Side-chain changes in a nanobody against a DUF739 family protein

The target was a DUF739 family protein from Actinomycetaceae, or possibly one domain of it. The site lay across a helical surface and neighbouring loops, with a mixture of aromatic, polar and charged side chains.

Target sequence: MTLCATVGHMETIGTGGFDNANTAIGSVLNQYLFECDITKTHFAQVLNANKSVLSRKLRGRVTWSATEIATAAAFLGLEPNDIMPTMQIDGGKVYWQPAPYKPGYARPRTDLLCPRKDSNLRPTA

Starting nanobody (VHH): EVQLVESGGGLVQAGGSLRLSCVASGITVSTASLAWYRQPPGNERDWVATIRGDKTQYADSVKGRFTVSRDNAKNTLYLQMNSLEPEDTATYYCWDFGNQIWGQGTLVTVSS

The predicted pose of the binder on its target:
């Protein structure tokens, strides 16, 4: 736990985060899913979850388990720390700063669920 | 220093329309990954829409009614809200994924 008084006051800490860690996780995951054109249906399959439950997790209304975070990271070719938020304390209130989204950083398992544009262009497909 | 300033909120009747603006400084809206979130009274912030490059994505509850767009010359992100419902009542915030900063918010109230 960082010492709350020794870092000094960082003007944007409280305004730059979310009230809910699960929303912060969902926000960065949504960015990677959006980048890779991964549908909620396909991502739910990766997590062995219902599509409706996944949609709620992505909005922070349902919690993320450690296993789900590890699985999501592995599928996207990321480390868990690339999606875990950082806790911030400002004025006695807890905020969650999302992991930085890094465009082009994800390496999804294309053999699983990412859109297969070239290999899926066979005439029968 | 990066700043986002929302405006355009107000009182509107159900079925009406409203356009919100988010003026940015310190970032270039045309290349940024930006989103609109909303916070209904007494609730947590909920995702509304994202724009990145030519791609847009919307929450199911607003799809077909809300449209994000931007004006690169004014470095401004917009949210056009049509067919408003009382459930759309919230403070609306823009969010910059890159710098992880919120604007101050603009209140939208949709009456009966």

Residues are numbered sequentially along each chain, without an antibody numbering scheme. Nothing was measured in a laboratory: both the structures and the effect of each change were computed. Each trial altered the best design so far, called the reference, and was judged against it.

The first trial, I101R, replaced a CDR3 isoleucine that had no steady contact with the target. The change was predicted to improve binding and was carried forward. The arginine only grazed the target's Gly14, so the contacts offered little explanation.

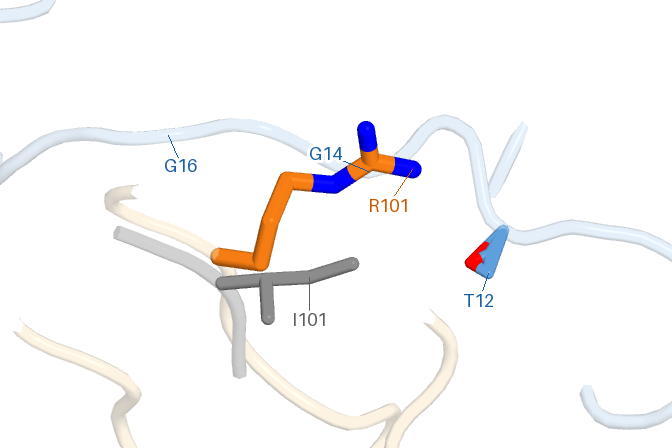
I101R near target Thr12, Gly14 and Gly16, with the old side chain gray, the new one orange and target residues blue. Only one of the repeated predictions is pictured each time, with dashes for its possible hydrogen bonds; the text follows the consensus of the predictions, so the two can differ.

Q57R changed a CDR2 glutamine that hydrogen-bonded to the target's Asn30 and lay against its Phe34. Predicted binding improved, and this design became the reference. Arginine kept the packing and hydrogen-bonded to the backbone of target Ile38, while the binder's Arg52 and Asp60 gained salt bridges to target Glu35 and Lys40. A long side chain ending in hydrogen-bond donors probably suited the reach past the ring.

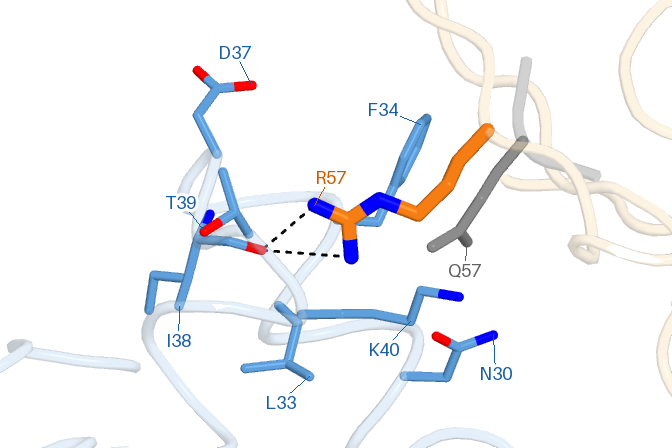
Q57R beside target Asn30, Phe34, Ile38 and Lys40.

R57T shortened that same arginine, which touched target Phe34 and Ile38. It was predicted to impair binding severely. Threonine still met Phe34 but lost the backbone hydrogen bond, suggesting that contact with the ring alone was not enough.

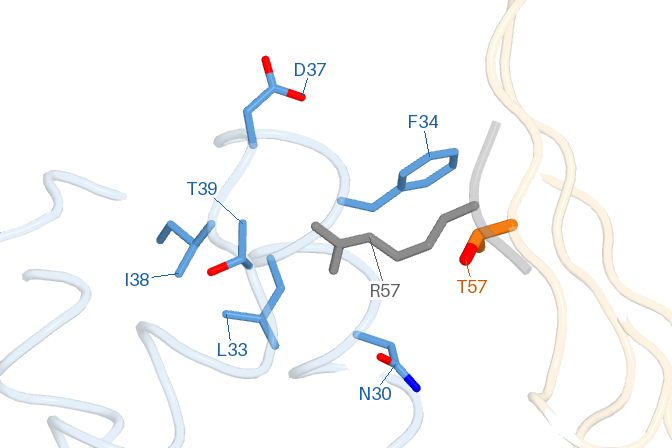
R57T beside target Phe34 and Ile38.

In CDR3, F97L replaced a phenylalanine resting on the target's Gln31. A large loss of binding was predicted. Leucine also rested on Gln31, so the local contacts did not explain the result, although the binder's Arg52 and Lys55 lost polar links to target Phe34 and Glu35.

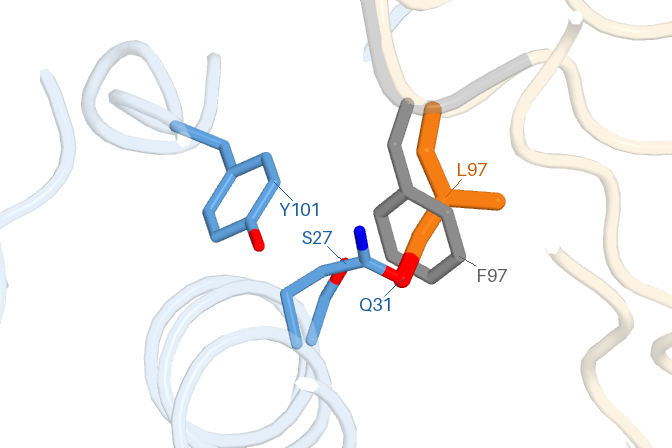
F97L among target Ser27, Gln31 and Tyr101.

Q100R+R101I altered two CDR3 neighbours. The binder's Gln100 had hydrogen-bonded to target Gln97 and the backbone of Gly16, Pro98 and Ala99, and packed on Pro98; its Arg101 had brushed target Thr15. The pair was predicted to improve binding and was kept. Arg100 made fewer hydrogen bonds but lay along target Gln97, Pro98 and Pro100, while the restored Ile101 scarcely touched anything. The binder's Phe97 also gained contact with target Ser27 and Tyr101. Broader packing may have helped, though this trial could not separate the two changes.

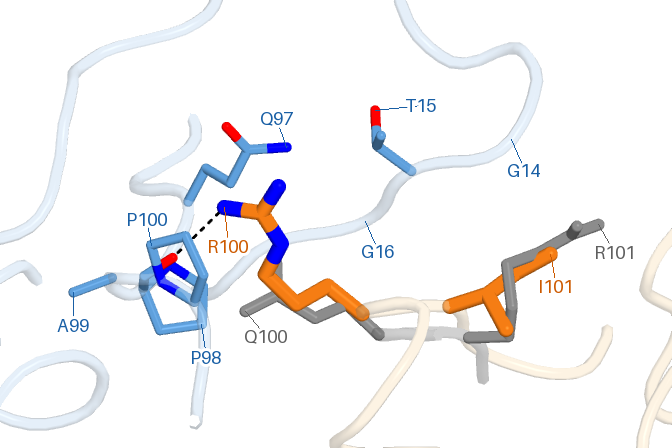
Q100R+R101I near target Gly14 to Gly16 and Gln97 to Pro100.

R57L+R100S replaced two arginines, one on the target's Phe34 and the other along its Gln97, Pro98 and Pro100. Together they were predicted to impair binding greatly. Leu57 only skimmed target Asn30, Ser100 made glancing contacts, and the binder's Asp60 lost its salt bridge to target Lys40. Either change could have been responsible.

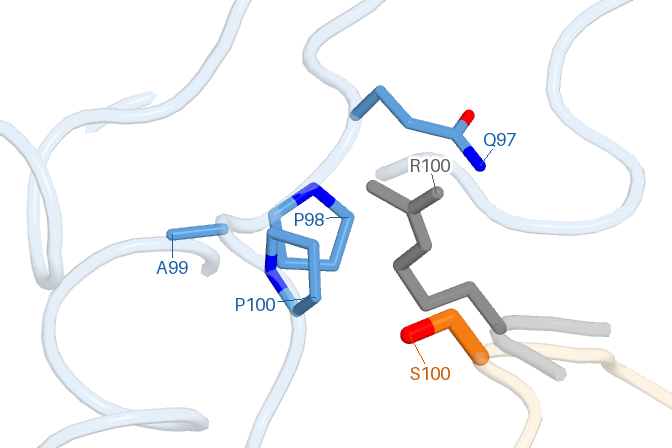
R100S beside target Gln97, Pro98 and Pro100.

K55R+R100S combined the same replacement of Arg100 with a change to a CDR2 lysine. That lysine packed on target Phe34, hydrogen-bonded to the backbone of Phe34 and Glu35, and formed a salt bridge with Asp37. Predicted binding fell sharply. Arg55 reproduced all these contacts, whereas Ser100 again hardly reached the target, making the serine the likelier, though unproven, cause.

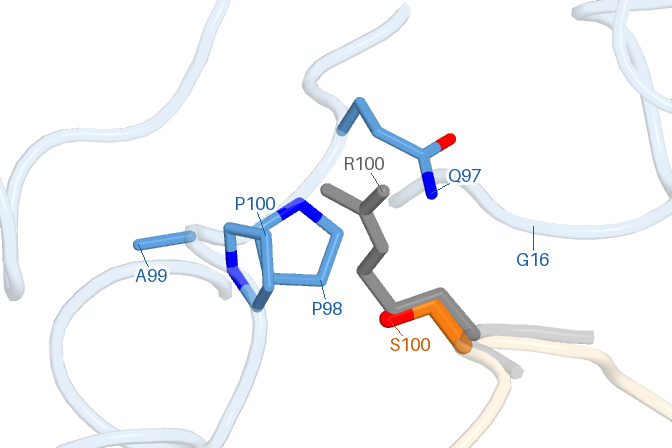
R100S near target Gly16, Gln97 and Pro98.

K55V+R100T put short, branched residues at those two positions, in place of the lysine by target Asp37 and the arginine by the target's prolines. This was predicted to impair binding. Val55 retained only the packing on Phe34, while Thr100 still hydrogen-bonded to target Gln97 and touched Pro98 and Pro100. These remaining contacts may explain why the loss was milder than with the serine pairs.

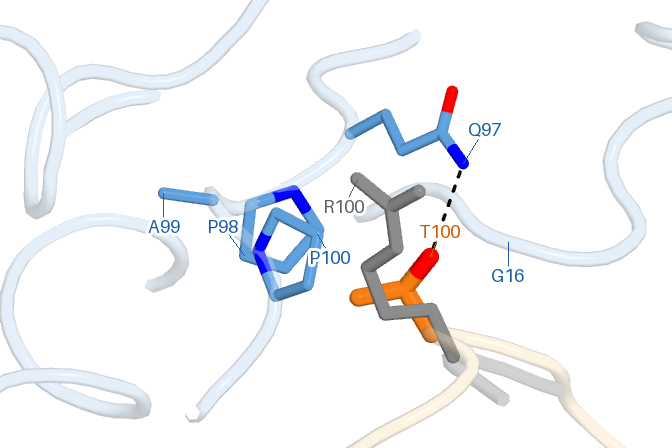
R100T beside target Gln97, Pro98 and Pro100.

R100L changed only the arginine lying along target Gln97, Pro98 and Pro100. The prediction was for much weaker binding. Leucine packed on Gln97 and Pro98 but missed Pro100 and could offer no side-chain hydrogen bond. A purely hydrophobic residue apparently did only part of the job.

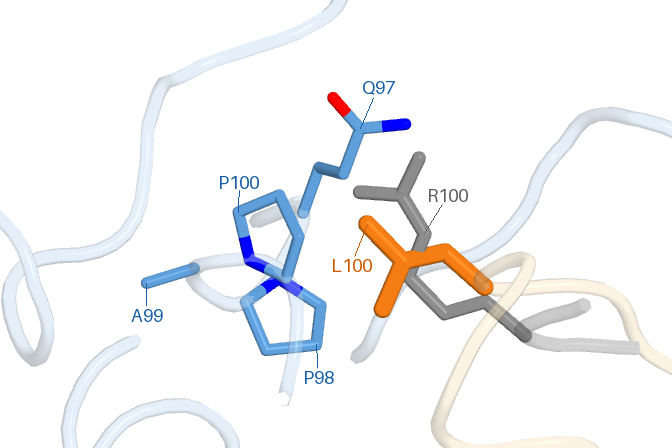
R100L against target Gln97, Pro98 and Pro100.

S33D+F97E introduced two acids. Ser33, in CDR1, had touched the target's Tyr101, and the binder's Phe97 had contacted target Ser27, Gln31 and Tyr101. The pair was predicted to impair binding heavily, and no reliable complex was modelled. Burying two negative charges against an uncharged patch would plausibly be costly, but their separate effects were unknown.

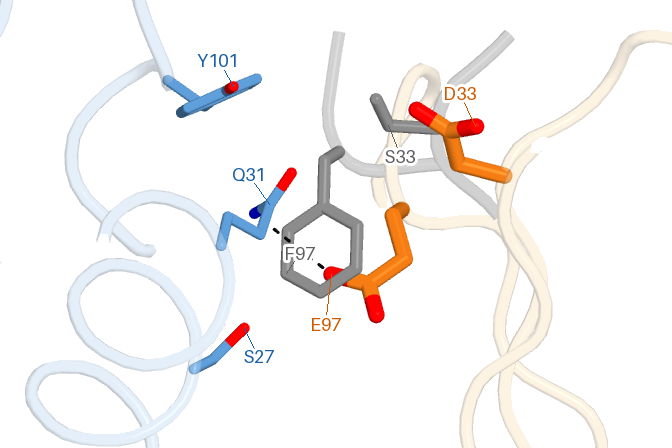
S33D+F97E near target Ser27, Gln31 and Tyr101.

R100N placed a short amide where arginine had spanned target Gln97 to Pro100. Predicted binding dropped steeply, and the binder's placement became uncertain. Asparagine may have lacked the reach, but there were no dependable contacts to confirm this.

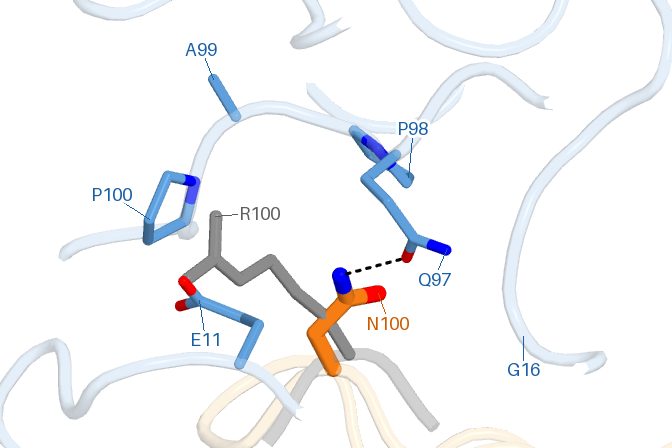
R100N near target Gly16 and Gln97 to Pro100.

F97S removed the ring that sat among the target's Ser27, Gln31 and Tyr101. It was predicted to impair binding. Serine still touched Gln31 and Tyr101 but lost Ser27, and the bridge from binder Asp60 to target Lys40 disappeared. Both replacements tested alone here pointed to a preference for the broad ring, although the contacts did not explain why leucine, in an earlier reference, had cost more.

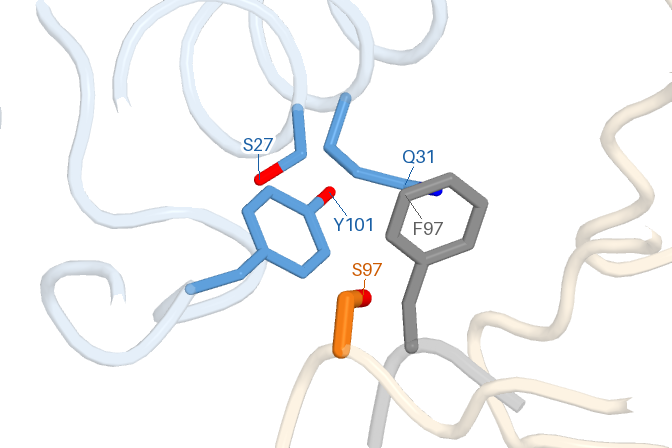
F97S among target Ser27, Gln31 and Tyr101.

R57E reversed the charge of the arginine lying on target Phe34. Binding was predicted to suffer badly. Glutamate kept that packing and formed a salt bridge with target Lys40, but the binder's Asp60 lost its own bridge to that lysine, and binder Glu44 lost one to target Arg61. The new ion pair may simply have displaced an existing one, while putting an acid near target Asp37.

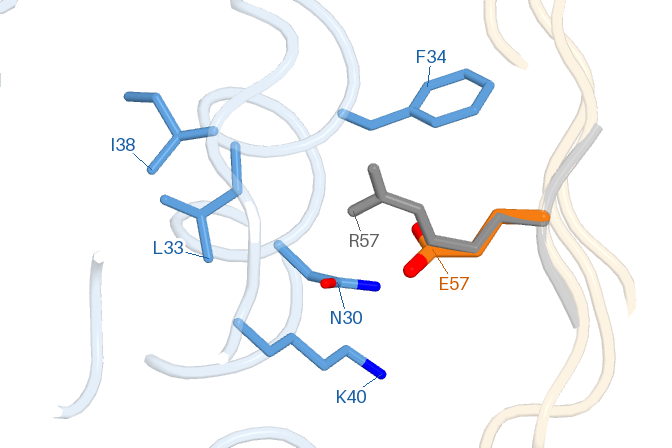
R57E beside target Phe34, Ile38 and Lys40.

R100Y substituted an aromatic ring for the arginine along the target's Gln97, Pro98 and Pro100. The change was predicted to impair binding strongly and gave no trustworthy pose. Aromatic rings often stack well on proline, but this rigid side chain may have been unable to follow the arginine's path.

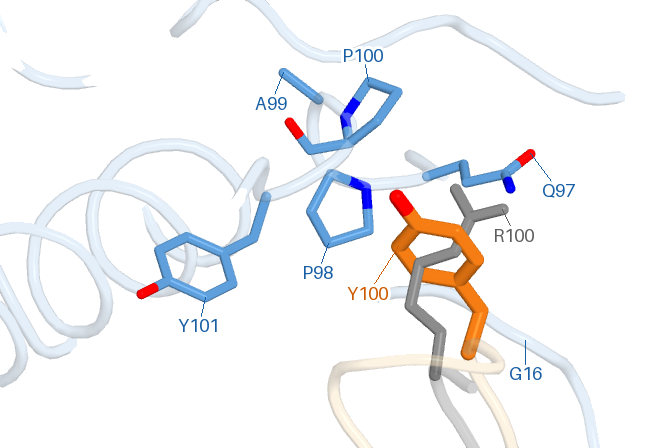
R100Y near target Gln97, Pro98, Pro100 and Tyr101.

R100Q exchanged that arginine, with its packing from target Gln97 to Pro100, for the original glutamine. Predicted binding was far poorer. Glutamine hydrogen-bonded to target Gln97 and the backbone of Pro98 and Ala99, yet packed only on Pro98, and the binder's Phe97 lost target Tyr101. Since Ile101 was unchanged, this isolated the benefit of arginine in the earlier Q100R+R101I pair. Extra hydrogen bonds apparently could not replace its longer contact surface or its charge.

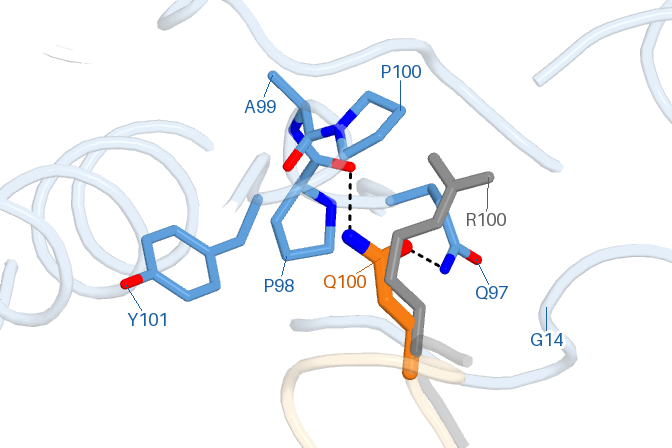
R100Q beside target Gln97, Pro98, Ala99 and Pro100.

R52Q altered a CDR2 arginine that lay against the target's Phe34 and Pro103. It was predicted to leave binding essentially unchanged, so the reference stood. Glutamine kept Phe34 and hydrogen-bonded to target Gln31 and Tyr101, while binder Glu44 lost its bridge to target Arg61. Gains and losses may have balanced.

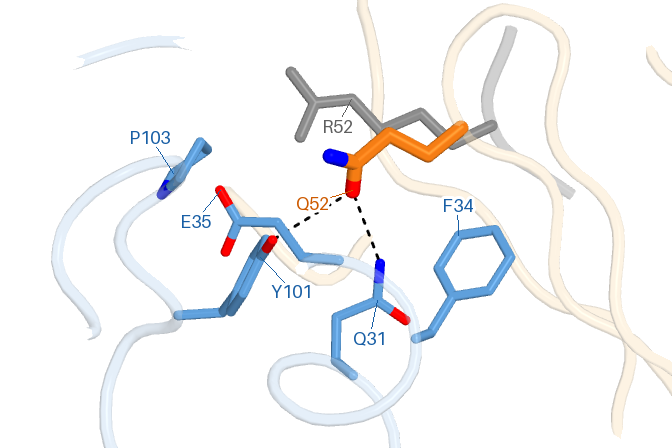
R52Q among target Gln31, Phe34, Tyr101 and Pro103.

T50N replaced a CDR2 threonine that packed on target Phe34. This change was predicted to improve binding and entered the reference. Asparagine preserved the packing and added a hydrogen bond to target Gln31, and the binder's framework Trp47 came to rest on target Asn30. The amide probably helped by finding a polar partner without giving up the ring.

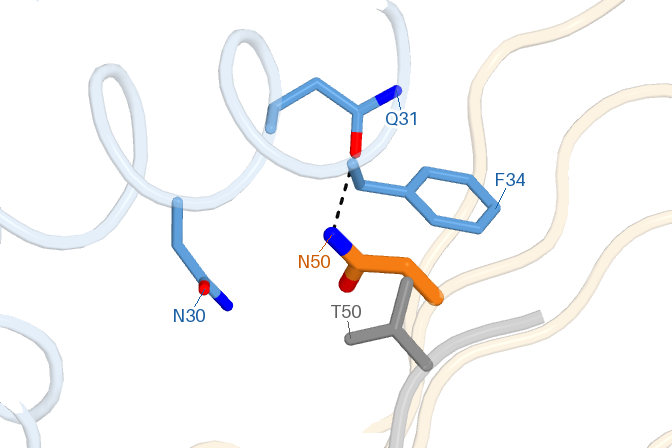
T50N beside target Asn30, Gln31 and Phe34.

R52H+K55I changed two CDR2 residues that touched target Phe34, the lysine also pairing with target Asp37. The combination was predicted to impair binding markedly, and no dependable pose emerged. Isoleucine could not have kept the salt bridge, which may have mattered, but neither change was tested alone.

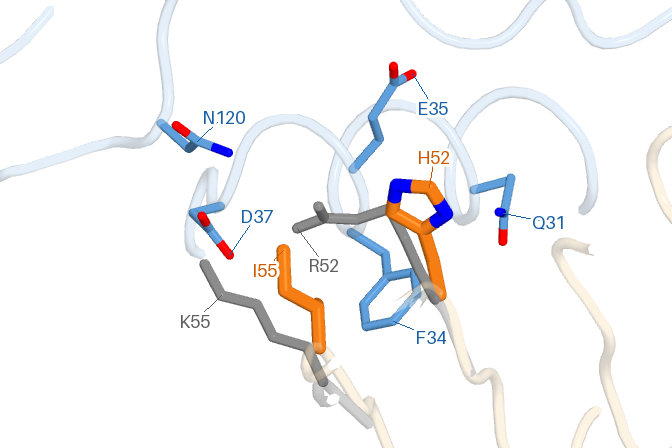
R52H+K55I, laid onto the earlier design's pose, near target Phe34, Glu35 and Asp37.

The best design overall carried T50N+Q57R+Q100R, with position 101 back at isoleucine. It was predicted to bind far better than the starting nanobody, through a confidently modelled interface.

Final sequence: EVQLVESGGGLVQAGGSLRLSCVASGITVSTASLAWYRQPPGNERDWVANIRGDKTRYADSVKGRFTVSRDNAKNTLYLQMNSLEPEDTATYYCWDFGNRIWGQGTLVTVSS

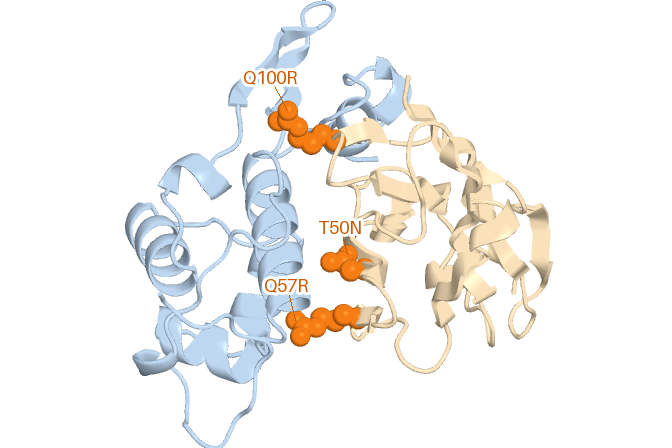
The final complex, with the target pale blue, the binder pale orange and side chains that differ from the start as orange spheres.

For this target, the predictions favored side chains that combined packing with a polar contact. In CDR2, binder positions 50, 52, 55 and 57 gathered around target Phe34. The preferred residues were asparagine at 50 to reach target Gln31 and arginine at 57 to reach the target's Ile38 backbone. Position 52 accepted arginine or glutamine, and a positive residue at 55 paired with target Asp37, although its value was never isolated. In CDR3, the predictions favored phenylalanine at 97 against target Ser27, Gln31 and Tyr101, and arginine at 100 along target Gln97, Pro98 and Pro100.

The remaining interface went untested. The binder's Tyr37, Trp95 and Trp102 surrounded target Phe18, its Glu44 and Asp46 met the basic patch of target Arg59 and Arg61, and its Asp60 paired with target Lys40. The predictions argued against shortening or reversing the charge at binder position 57, shrinking the ring at 97, placing acids at both 33 and 97, and trading Arg100 for a shorter polar, aliphatic or aromatic residue.